The target is a zinc ribbon domain-containing protein from Actinomycetota: MSHASASDLQERRDALARELAELQWDLGGLAYEMAIRDHFRLDVLMRQAGRLQEIDARLGEIEHLLRLETTGAAGACPQCGTLYARGALYCSHCAFQLVAVHAVNGSTTA
The starting binder is a 77-residue minibinder: NPYEYVIEVPLRTGPLRLKIRRIRRTRRGRIVKIVFEQDGRRIVKYLIVVNGVAYLFINVSEEEAERAAREIEEAFQ

The predicted pose of the binder on its target:
Amino acid sequence: MSHASASDLQERRDALARELAELQWDLGGLAYEMAIRDHFRLDVLMRQAGRLQEIDARLGEIEHLLRLETTGAAGACPQCGTLYARGALYCSHCAFQLVAVHAVNGSTTA
Amino acid sequence: NPYEYVIEVPLRTGPLRLKIRRIRRTRRGRIVKIVFEQDGRRIVKYLIVVNGVAYLFINVSEEEAERAAREIEEAFQ
């Protein structure tokens, strides 16, 4: 599931990125056509701007999900190399302390 | 140097701005400046319309666009 989910998110991200680029190009095309006709429709340009904002927001959301999916393991234990999940305080394999607890006890022993 | 239309699209990477200004209106045509700004980059296009024919210029100065417009207008004299 997680591998298919990451691949699915990447495909969705790529599709949204293409859609955003197309909308930016279309905005230029609208401006060009309006300039040719010497008739500017601000409402039409603003509607296109709204579509750009909507797609950009969705793209940002997908990119955030991708960062979590691809970095769901916060790192590898410096002592044994076992991957640990984000939020883990101790390595599940060797009990090495990965993050500070209450800041006062944040030092690690190699 | 006010633009007649400024459309700002707030994006996560920074604002995308579309700015439009009519520079000149002549007997036979007009010059329209169209500016796209995004992520610190700026693309300036000049659309010159003479006798219903549109000419698009990119990467030229405003002075160059005005000169081109005069040359095009003179060609129709």
């Amino acid at each position: 599931m997680s591998h298919a989910s990451a691949s699915d998110l990447q495909e969705r991200r790529d599709a949204l990125a293409r859609e955003l680029a197309e909308l930016q190009w279309d905005l230029g095309g609208l401006a060009y056509e309006m300039a040719i006709r010497d008739h500017f429709r601000l409402d039409v340009l603003m509607r296109q701007a709204g579509r750009l904002q909507e797609i950009d927001a969705r793209l940002g959301e997908i990119e955030h999900l991708l960062r979590l999916e691809t970095t769901g393991a916060a790192g590898a234990c410096p002592q044994c190399g076992t991957l640990y999940a984000r939020g883990a305080l101790y390595c599940s394999h060797c009990a090495f302390q990965l993050v500070a607890v209450h800041a006062v006890n944040g030092s690690t022993t190699a | 140097n006010p633009y007649e239309y400024v459309i700002e699209v707030p994006l996560r990477t920074g604002p995308l701005r579309l700015k439009i200004r009519r520079i000149r209106r002549t007997r036979r045509g007009r010059i329209v400046k169209i500016v796209f700004e995004q992520d610190g980059r700026r693309i300036v296009k000049y659309l010159i319309v003479v006798n219903g024919v549109a000419y698009l210029f990119i990467n030229v100065s405003e002075e160059e666009a005005e000169r081109a417009a005069r040359e095009i207008e003179e060609a129709f004299q």

The binder sits against the target's helices, between Gln24 and Glu63, and a short loop holding Asp38 and Phe40. Much of this surface is greasy: Leu27, Ala31, Tyr32, Ala35, Leu42, Leu45, Met46, Ala49 and Leu52. Acidic residues, Asp38, Asp56 and Glu63, lie around it. The binder answers with strands carrying Ile7, Val9, Leu11, Leu18 and Leu47, and with arginines at 12, 22, 25 and 30.

Structures and binding outcomes alike were computed, not measured. Each design below carried two swaps, so its result belongs to the pair. A design became the new template only if it was predicted to bind better than the current one.

The first design was Phe36→Val/Arg70→Glu. Introduced into the starting binder, the pair was predicted to impair binding. Phe36, on strand 3, had rested against the target's Gly28; Val36 made no steady contact there, probably because it is smaller. Residue 70, on the binder's helix, touched nothing before or after. Ile7 also lost its contact with Met46.

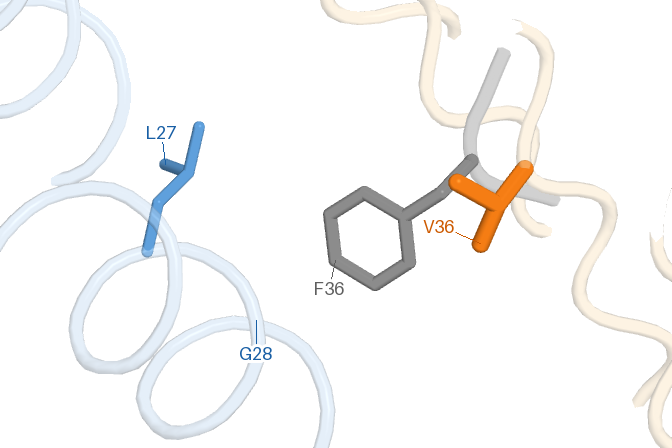
Close-up of Phe36→Val near the target's Leu27 and Gly28, with the old side chain gray, the new one orange and the target blue. The close-ups each come from a single predicted structure, whose polar contacts are dashed; the text goes by what most predictions agree on, which may be fewer bonds.

Next came Leu18→Gln/Arg25→His, both on strand 2. With these swaps the binder was predicted to bind far worse. Leu18 had covered the target's Leu27 and Ala31, and Arg25 had formed a salt bridge with Asp38. The new complex could not be placed reliably, so its contacts are unknown. Polar Gln is a likely poor match for that greasy patch.

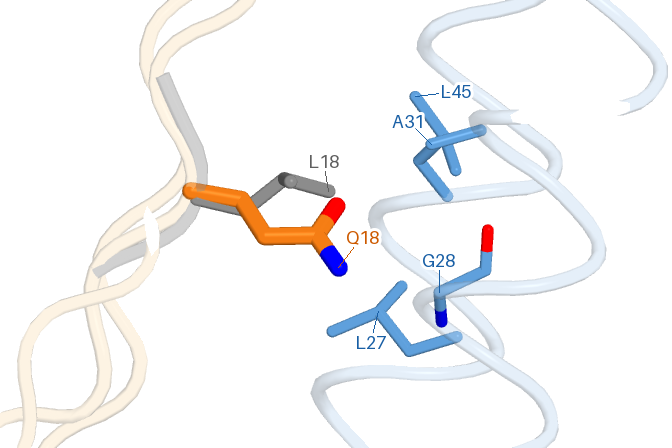
Close-up of Leu18→Gln beside the target's Leu27, Gly28, Ala31 and Leu45.

The third design was Leu16→Ile/Leu47→Phe. If you make this pair of swaps, predicted binding goes down sharply. Leu16 had lain against the target's Gln24, and Leu47, on strand 4, against Tyr32, Ala35 and Ile36. No trustworthy model showed what replaced those contacts. Phe is bulkier than Leu and may have crowded its neighbors.

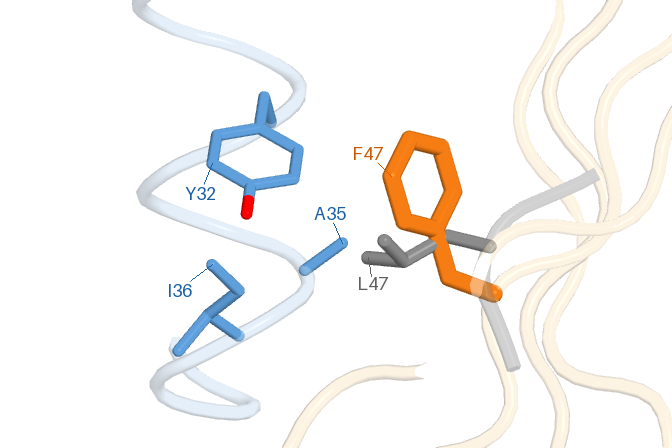
Close-up of Leu47→Phe facing the target's Tyr32, Ala35 and Ile36.

Pro15→Ile/Phe36→Met followed. Together these swaps were predicted to improve binding, and both were carried into the new template. Residue 15 had no steady contact with the target in either form. Met36 only grazed Gln24 and Gly28, where Phe36 had rested on Gly28. The contacts therefore do not explain the gain, nor show which swap earned it.

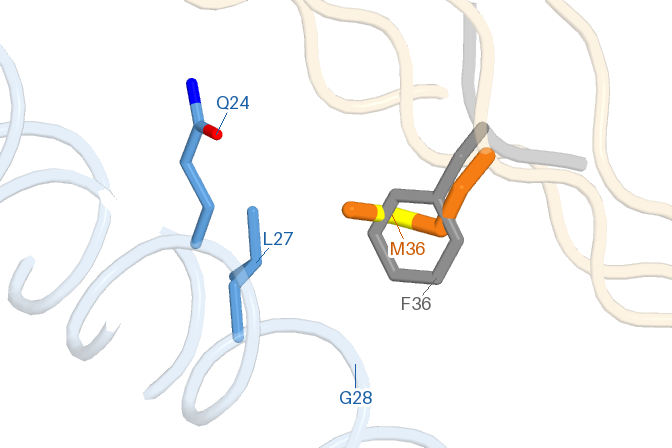
Close-up of Phe36→Met near the target's Gln24, Leu27 and Gly28.

Then came Arg12→Lys/Val32→Tyr. With them, the binder was predicted to bind far worse. In the template, Arg12's side chain formed salt bridges with the target's Asp56 and Glu63 and a hydrogen bond to the backbone of Asp56, while its own backbone bonded to Asp56 too. Val32 sat on Ala35. The altered interface could not be modelled dependably. Lys keeps the positive charge, so if residue 12 was at fault, charge alone was probably not enough.

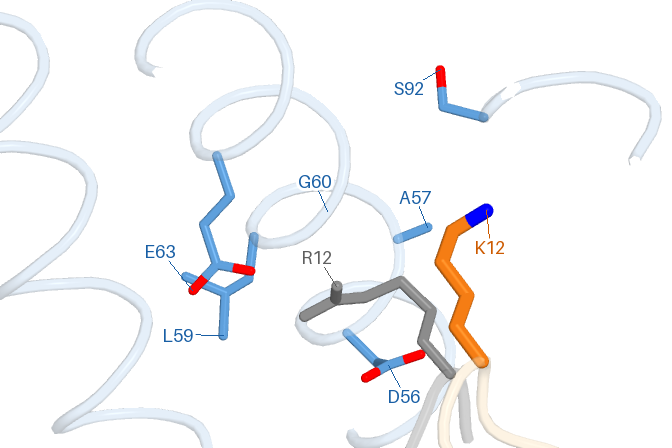
Close-up of Arg12→Lys among the target's Asp56, Leu59, Gly60 and Glu63.

The next design, Val9→Gln/Pro10→Asn, altered neighbors on strand 1. If you make both swaps, predicted binding drops steeply. Val9 had nestled against the target's Ala49, Leu52 and Gln53, and the backbone of Pro10 had hydrogen-bonded to Gln53. The new contacts could not be read with confidence. Placing polar Gln against Ala49 and Leu52 is one plausible cause.

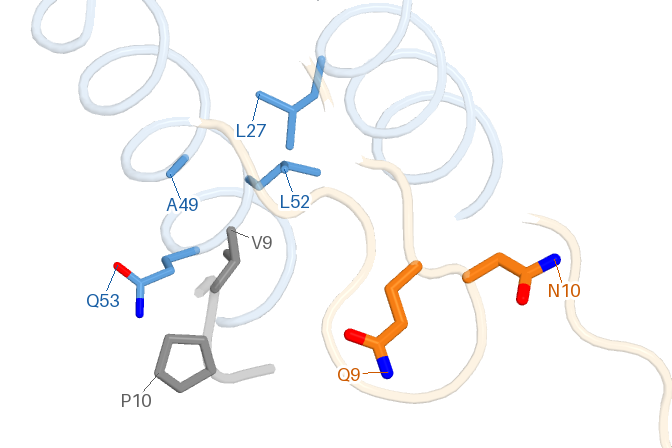
Close-up of Val9→Gln/Pro10→Asn, laid onto the earlier pose, with the target's Leu27, Ala49, Leu52 and Gln53.

Leu18→Asp/Ile20→Met returned to strand 2. Introduced together, they were predicted to impair binding severely. Leu18 had covered Leu27 and Ala31, and Ile20 had touched Phe40. The model gave no reliable placement for the new side chains. A negative charge facing Leu27 and Ala31 would be expected to cost binding, though the Met swap may have contributed.

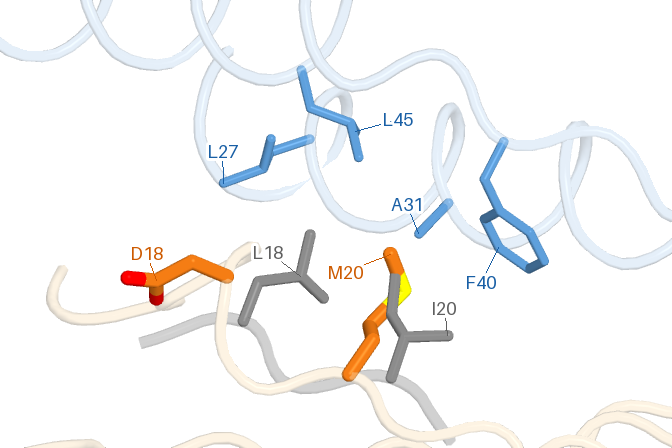
Close-up of Leu18→Asp/Ile20→Met, laid onto the earlier pose, with the target's Leu27, Ala31, Phe40 and Leu45.

In Ile7→Met/Val9→Met, both swaps kept a greasy side chain. Even so, the binder was predicted to bind far worse. Ile7 had pressed against the target's Leu42, Leu45 and Met46, and Val9 against Ala49, Leu52 and Gln53. The new arrangement was too uncertain to interpret. Met is longer and more flexible than either original, which may have suited these spots poorly.

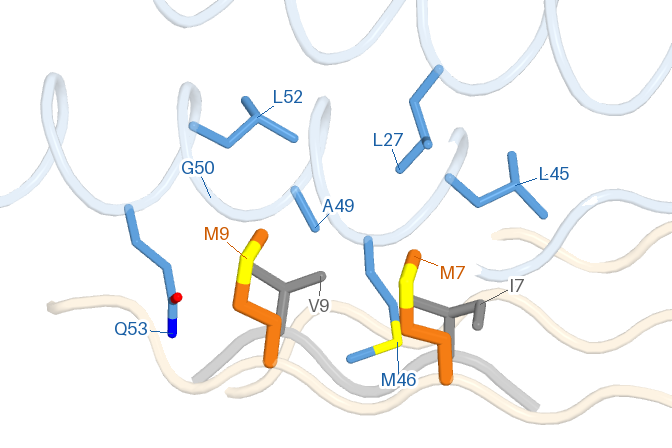
Close-up of Ile7→Met/Val9→Met near the target's Leu45, Met46, Ala49 and Leu52.

Val9→Ile/Leu47→Gln came next. If you make this pair, predicted binding goes far down. Ile at 9 is a modest enlargement of a side chain that touched Ala49, Leu52 and Gln53. Gln47 is the greater change in character, setting a polar group where Leu had met Tyr32, Ala35 and Ile36. That makes it the likelier culprit, but the new pose was unclear and the pair was not separated.

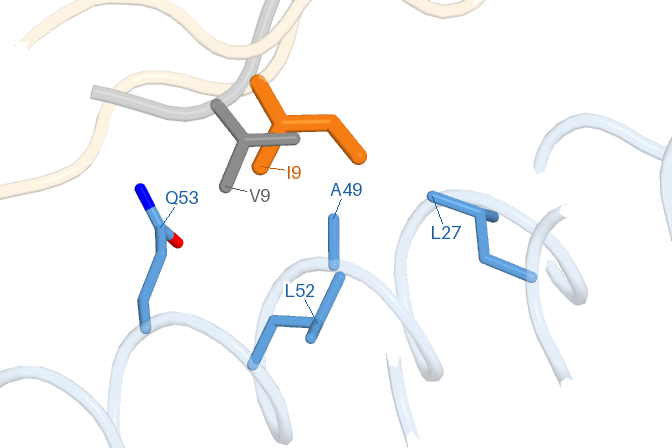
Close-up of Val9→Ile beside the target's Leu27, Ala49, Leu52 and Gln53.

Leu11→Asp/Arg12→His changed the end of strand 1 and the loop after it. The pair was predicted to impair binding greatly. Leu11 had lain along the target's Leu52, Gln53 and Asp56, and Arg12 had paired with Asp56 and Glu63. No dependable contacts could be assigned afterwards. Asp11 brings a negative charge close to the target's own Asp56, so repulsion is a reasonable suspicion.

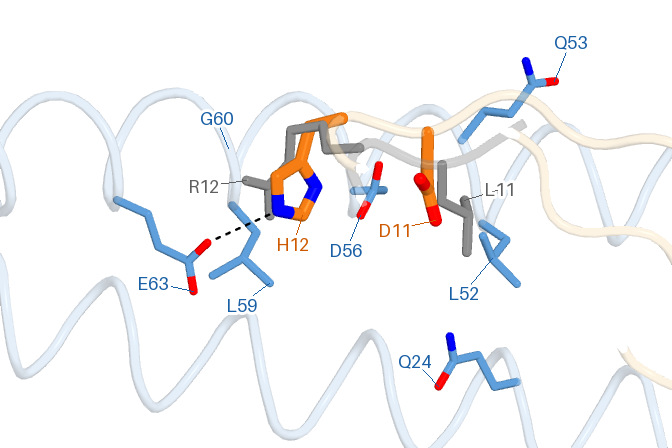
Close-up of Leu11→Asp/Arg12→His with the target's Leu52, Gln53, Asp56 and Glu63.

With Ile7→Phe/Arg12→Asn, the binder was predicted to bind far worse. Ile7 had filled in against Leu42, Leu45 and Met46; Phe is larger and aromatic. Arg12 had held Asp56 and Glu63 through salt bridges, which neutral Asn cannot form. That loss probably mattered, though the uncertain model leaves the two swaps' shares open.

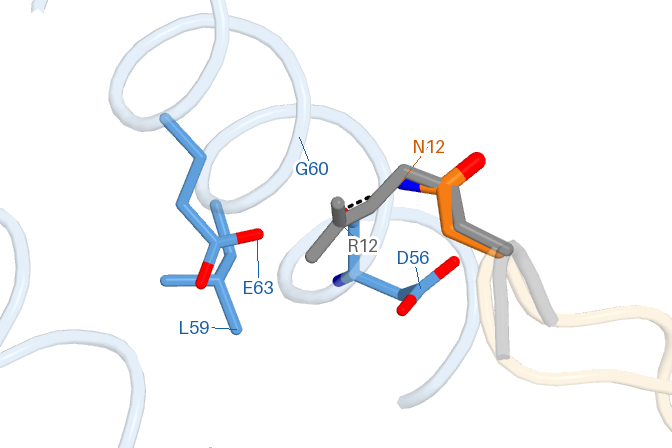
Close-up of Arg12→Asn near the target's Asp56, Leu59, Gly60 and Glu63.

Ile7→Thr/Arg25→Glu followed. If you make these swaps, predicted binding falls a long way. Thr is smaller and more polar than the Ile that met Leu42, Leu45 and Met46. Glu25 reverses the charge that had paired with the target's Asp38, and two negative charges there would likely repel. The resulting interface could not be resolved.

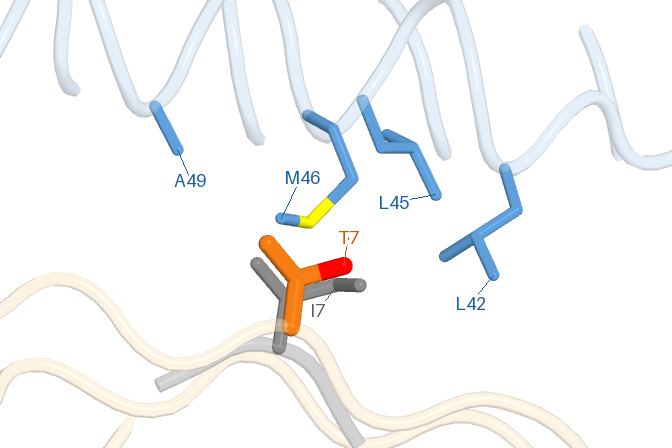
Close-up of Ile7→Thr with the target's Leu42, Leu45, Met46 and Ala49.

Val32→Leu/Leu56→Glu touched strands 3 and 5. The two swaps were predicted to impair binding strongly. Val32 had rested on Ala35, and Leu56 on Tyr32. Exchanging Leu56 for a charged side chain probably removed greasy contact with Tyr32, but the larger Leu32 cannot be cleared, since the new pose was not trustworthy.

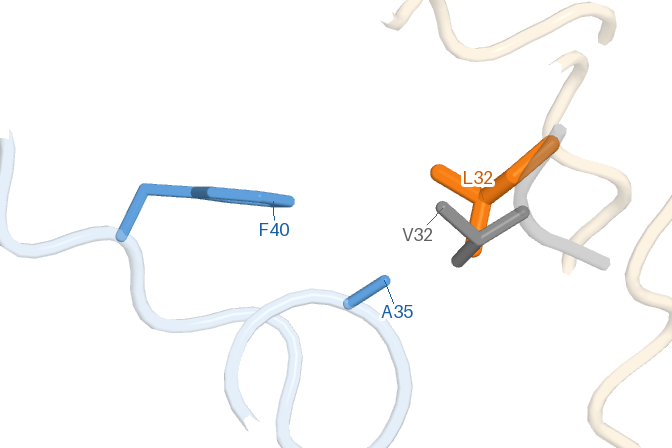
Close-up of Val32→Leu near the target's Ala35 and Phe40.

In Leu11→Ile/Gln38→Ile, both new side chains were greasy, and the binder was predicted to bind far worse. This time the contacts were visible. Ile11 kept Asp56 but lost Leu52 and Gln53, and Val9 lost Leu52. Against that, Ile38 settled on Gln24, which Gln38 had hardly reached, Leu16 gained Leu52 and Met36 gained Leu27. This mixed ledger does not account for so large a fall.

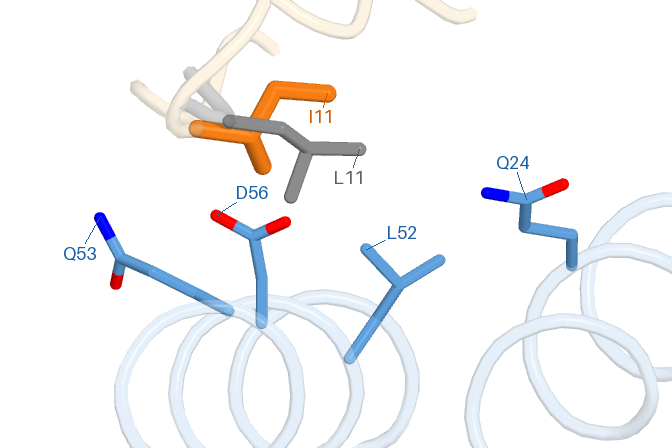
Close-up of Leu11→Ile beside the target's Gln24, Leu52, Gln53 and Asp56.

Tyr5→Ile/Leu18→Val shortened two side chains. If you make both, predicted binding goes far down. Ile5 still touched Phe40. Val18 kept Leu27 but lost Ala31, probably because it is smaller. Elsewhere, Tyr3 gained a hydrogen bond to Asp38 and contact with Phe40, Ile20 gained Ala31, and Arg22 let go of Phe40. The gains evidently did not compensate.

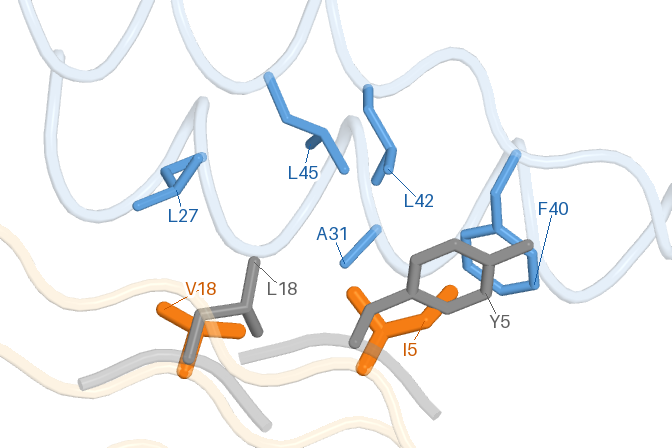
Close-up of Tyr5→Ile/Leu18→Val with the target's Leu27, Ala31, Phe40, Leu42 and Leu45.

Ile20→Asn/Gln38→Arg was tried next. Introduced into the template, the pair was predicted to impair binding heavily. Ile20 had touched Phe40, while Gln38 had little contact with Gln24. Polar Asn is a probable mismatch for aromatic Phe40, but the new complex was not placed reliably and Arg38 may share the blame.

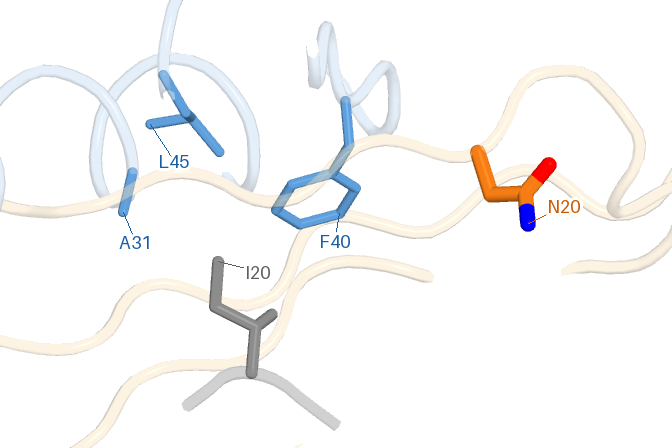
Close-up of Ile20→Asn, laid onto the earlier pose, near the target's Ala31, Phe40 and Leu45.

Next was Leu47→Val/Phe57→Tyr. With these swaps the binder was predicted to bind better, and both joined the template. Val47 stayed on Tyr32 and Ala35 but gave up Ile36. Residue 57, on strand 5, had no steady target contact in either form. Met36 gained contact with Leu27, which may have helped, though the credit cannot be divided between the swaps.

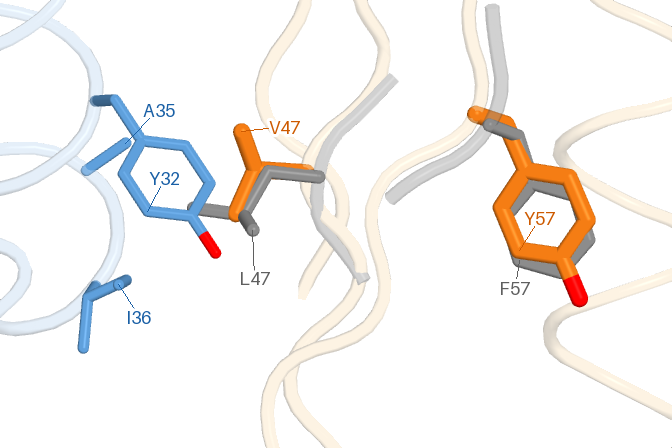
Close-up of Leu47→Val/Phe57→Tyr near the target's Tyr32, Ala35 and Ile36.

Val9→Ile/Ala54→Pro was then made in that template. Predicted binding stayed about where it was, so neither swap was kept. Ile9 held Ala49 and Gln53 but lost Leu52, and Pro54 still met Ile36. Tyr3 gained Asp38 and Phe40, and Tyr5 gained Leu42, while Ile7 lost Leu42 and Met46 and Arg22 lost Phe40. These gains and losses may roughly have balanced.

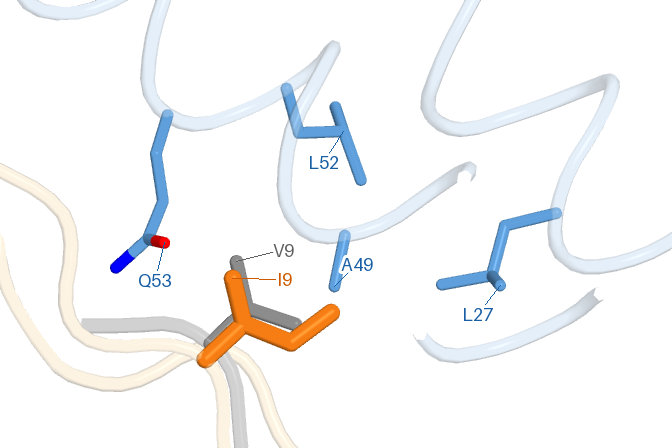
Close-up of Val9→Ile with the target's Leu27, Ala49, Leu52 and Gln53.

The last design was Val9→Leu/Leu18→Gln. The pair was predicted to impair binding badly. Leu9 kept all of Val9's contacts: Ala49, Leu52 and Gln53. The side chain of Gln18 hydrogen-bonded to the backbone of Leu27 and still touched that residue, but lost Ala31 and Leu45. One new hydrogen bond probably did not repay the lost greasy contact. Ile7 also lost Leu42, and Met36 lost Leu27.

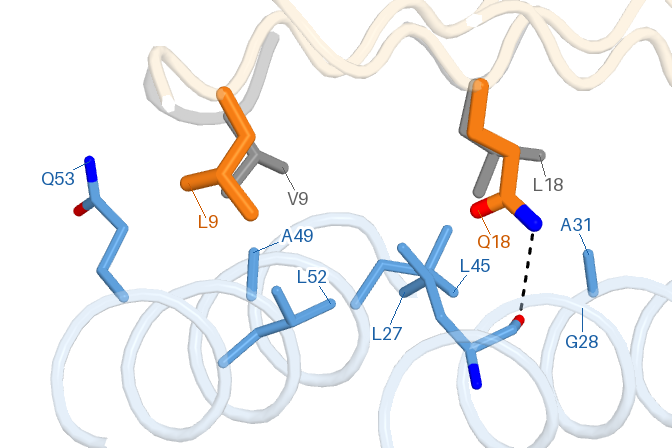
Close-up of Val9→Leu/Leu18→Gln with the target's Leu27, Ala31, Leu45, Ala49 and Leu52.

The best design therefore carried Pro15→Ile, Phe36→Met, Leu47→Val and Phe57→Tyr, and was predicted to bind far better than the starting binder: NPYEYVIEVPLRTGILRLKIRRIRRTRRGRIVKIVMEQDGRRIVKYVIVVNGVAYLYINVSEEEAERAAREIEEAFQ

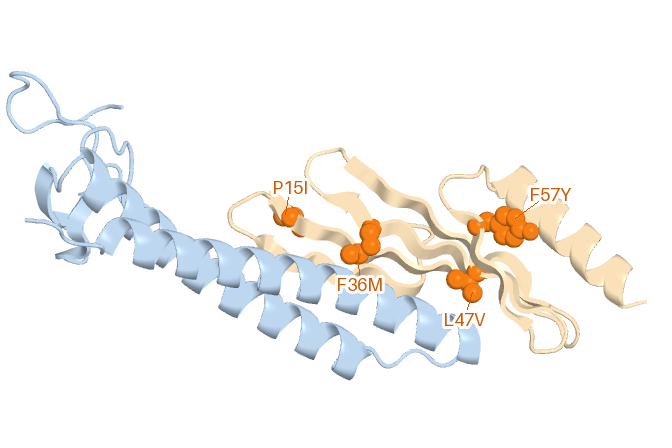
The whole final complex, with the target pale blue, the binder pale orange, and the side chains that differ from the start shown as orange spheres.

The predictions favor a binder that meets this target's helices with well-fitted greasy side chains. Position 7 wants Ile against Leu42, Leu45 and Met46; designs with Met, Phe or Thr there all fell far. Position 18 wants Leu over Leu27, Ala31 and Leu45; Val, Gln and Asp all appeared in much weaker designs. Leu11, Ile20 and Leu56 also look worth keeping. Position 9 wants a compact greasy residue: Val served well, and Ile was tolerated in one pairing. Position 47 suits Val, while designs with Phe or Gln did poorly. Position 36 favors Met over Val.

Around the greasy center, arginines should face the acids: Arg12 toward Asp56 and Glu63, and Arg22 and Arg25 toward Asp38. Lys, His and Asn at 12 all came with large predicted losses, as did His and Glu at 25. The things to avoid are polar or negative side chains against the greasy helices, and negative charge near Asp38 or Asp56. Since every design changed two residues, these remain leanings for single positions, not proofs.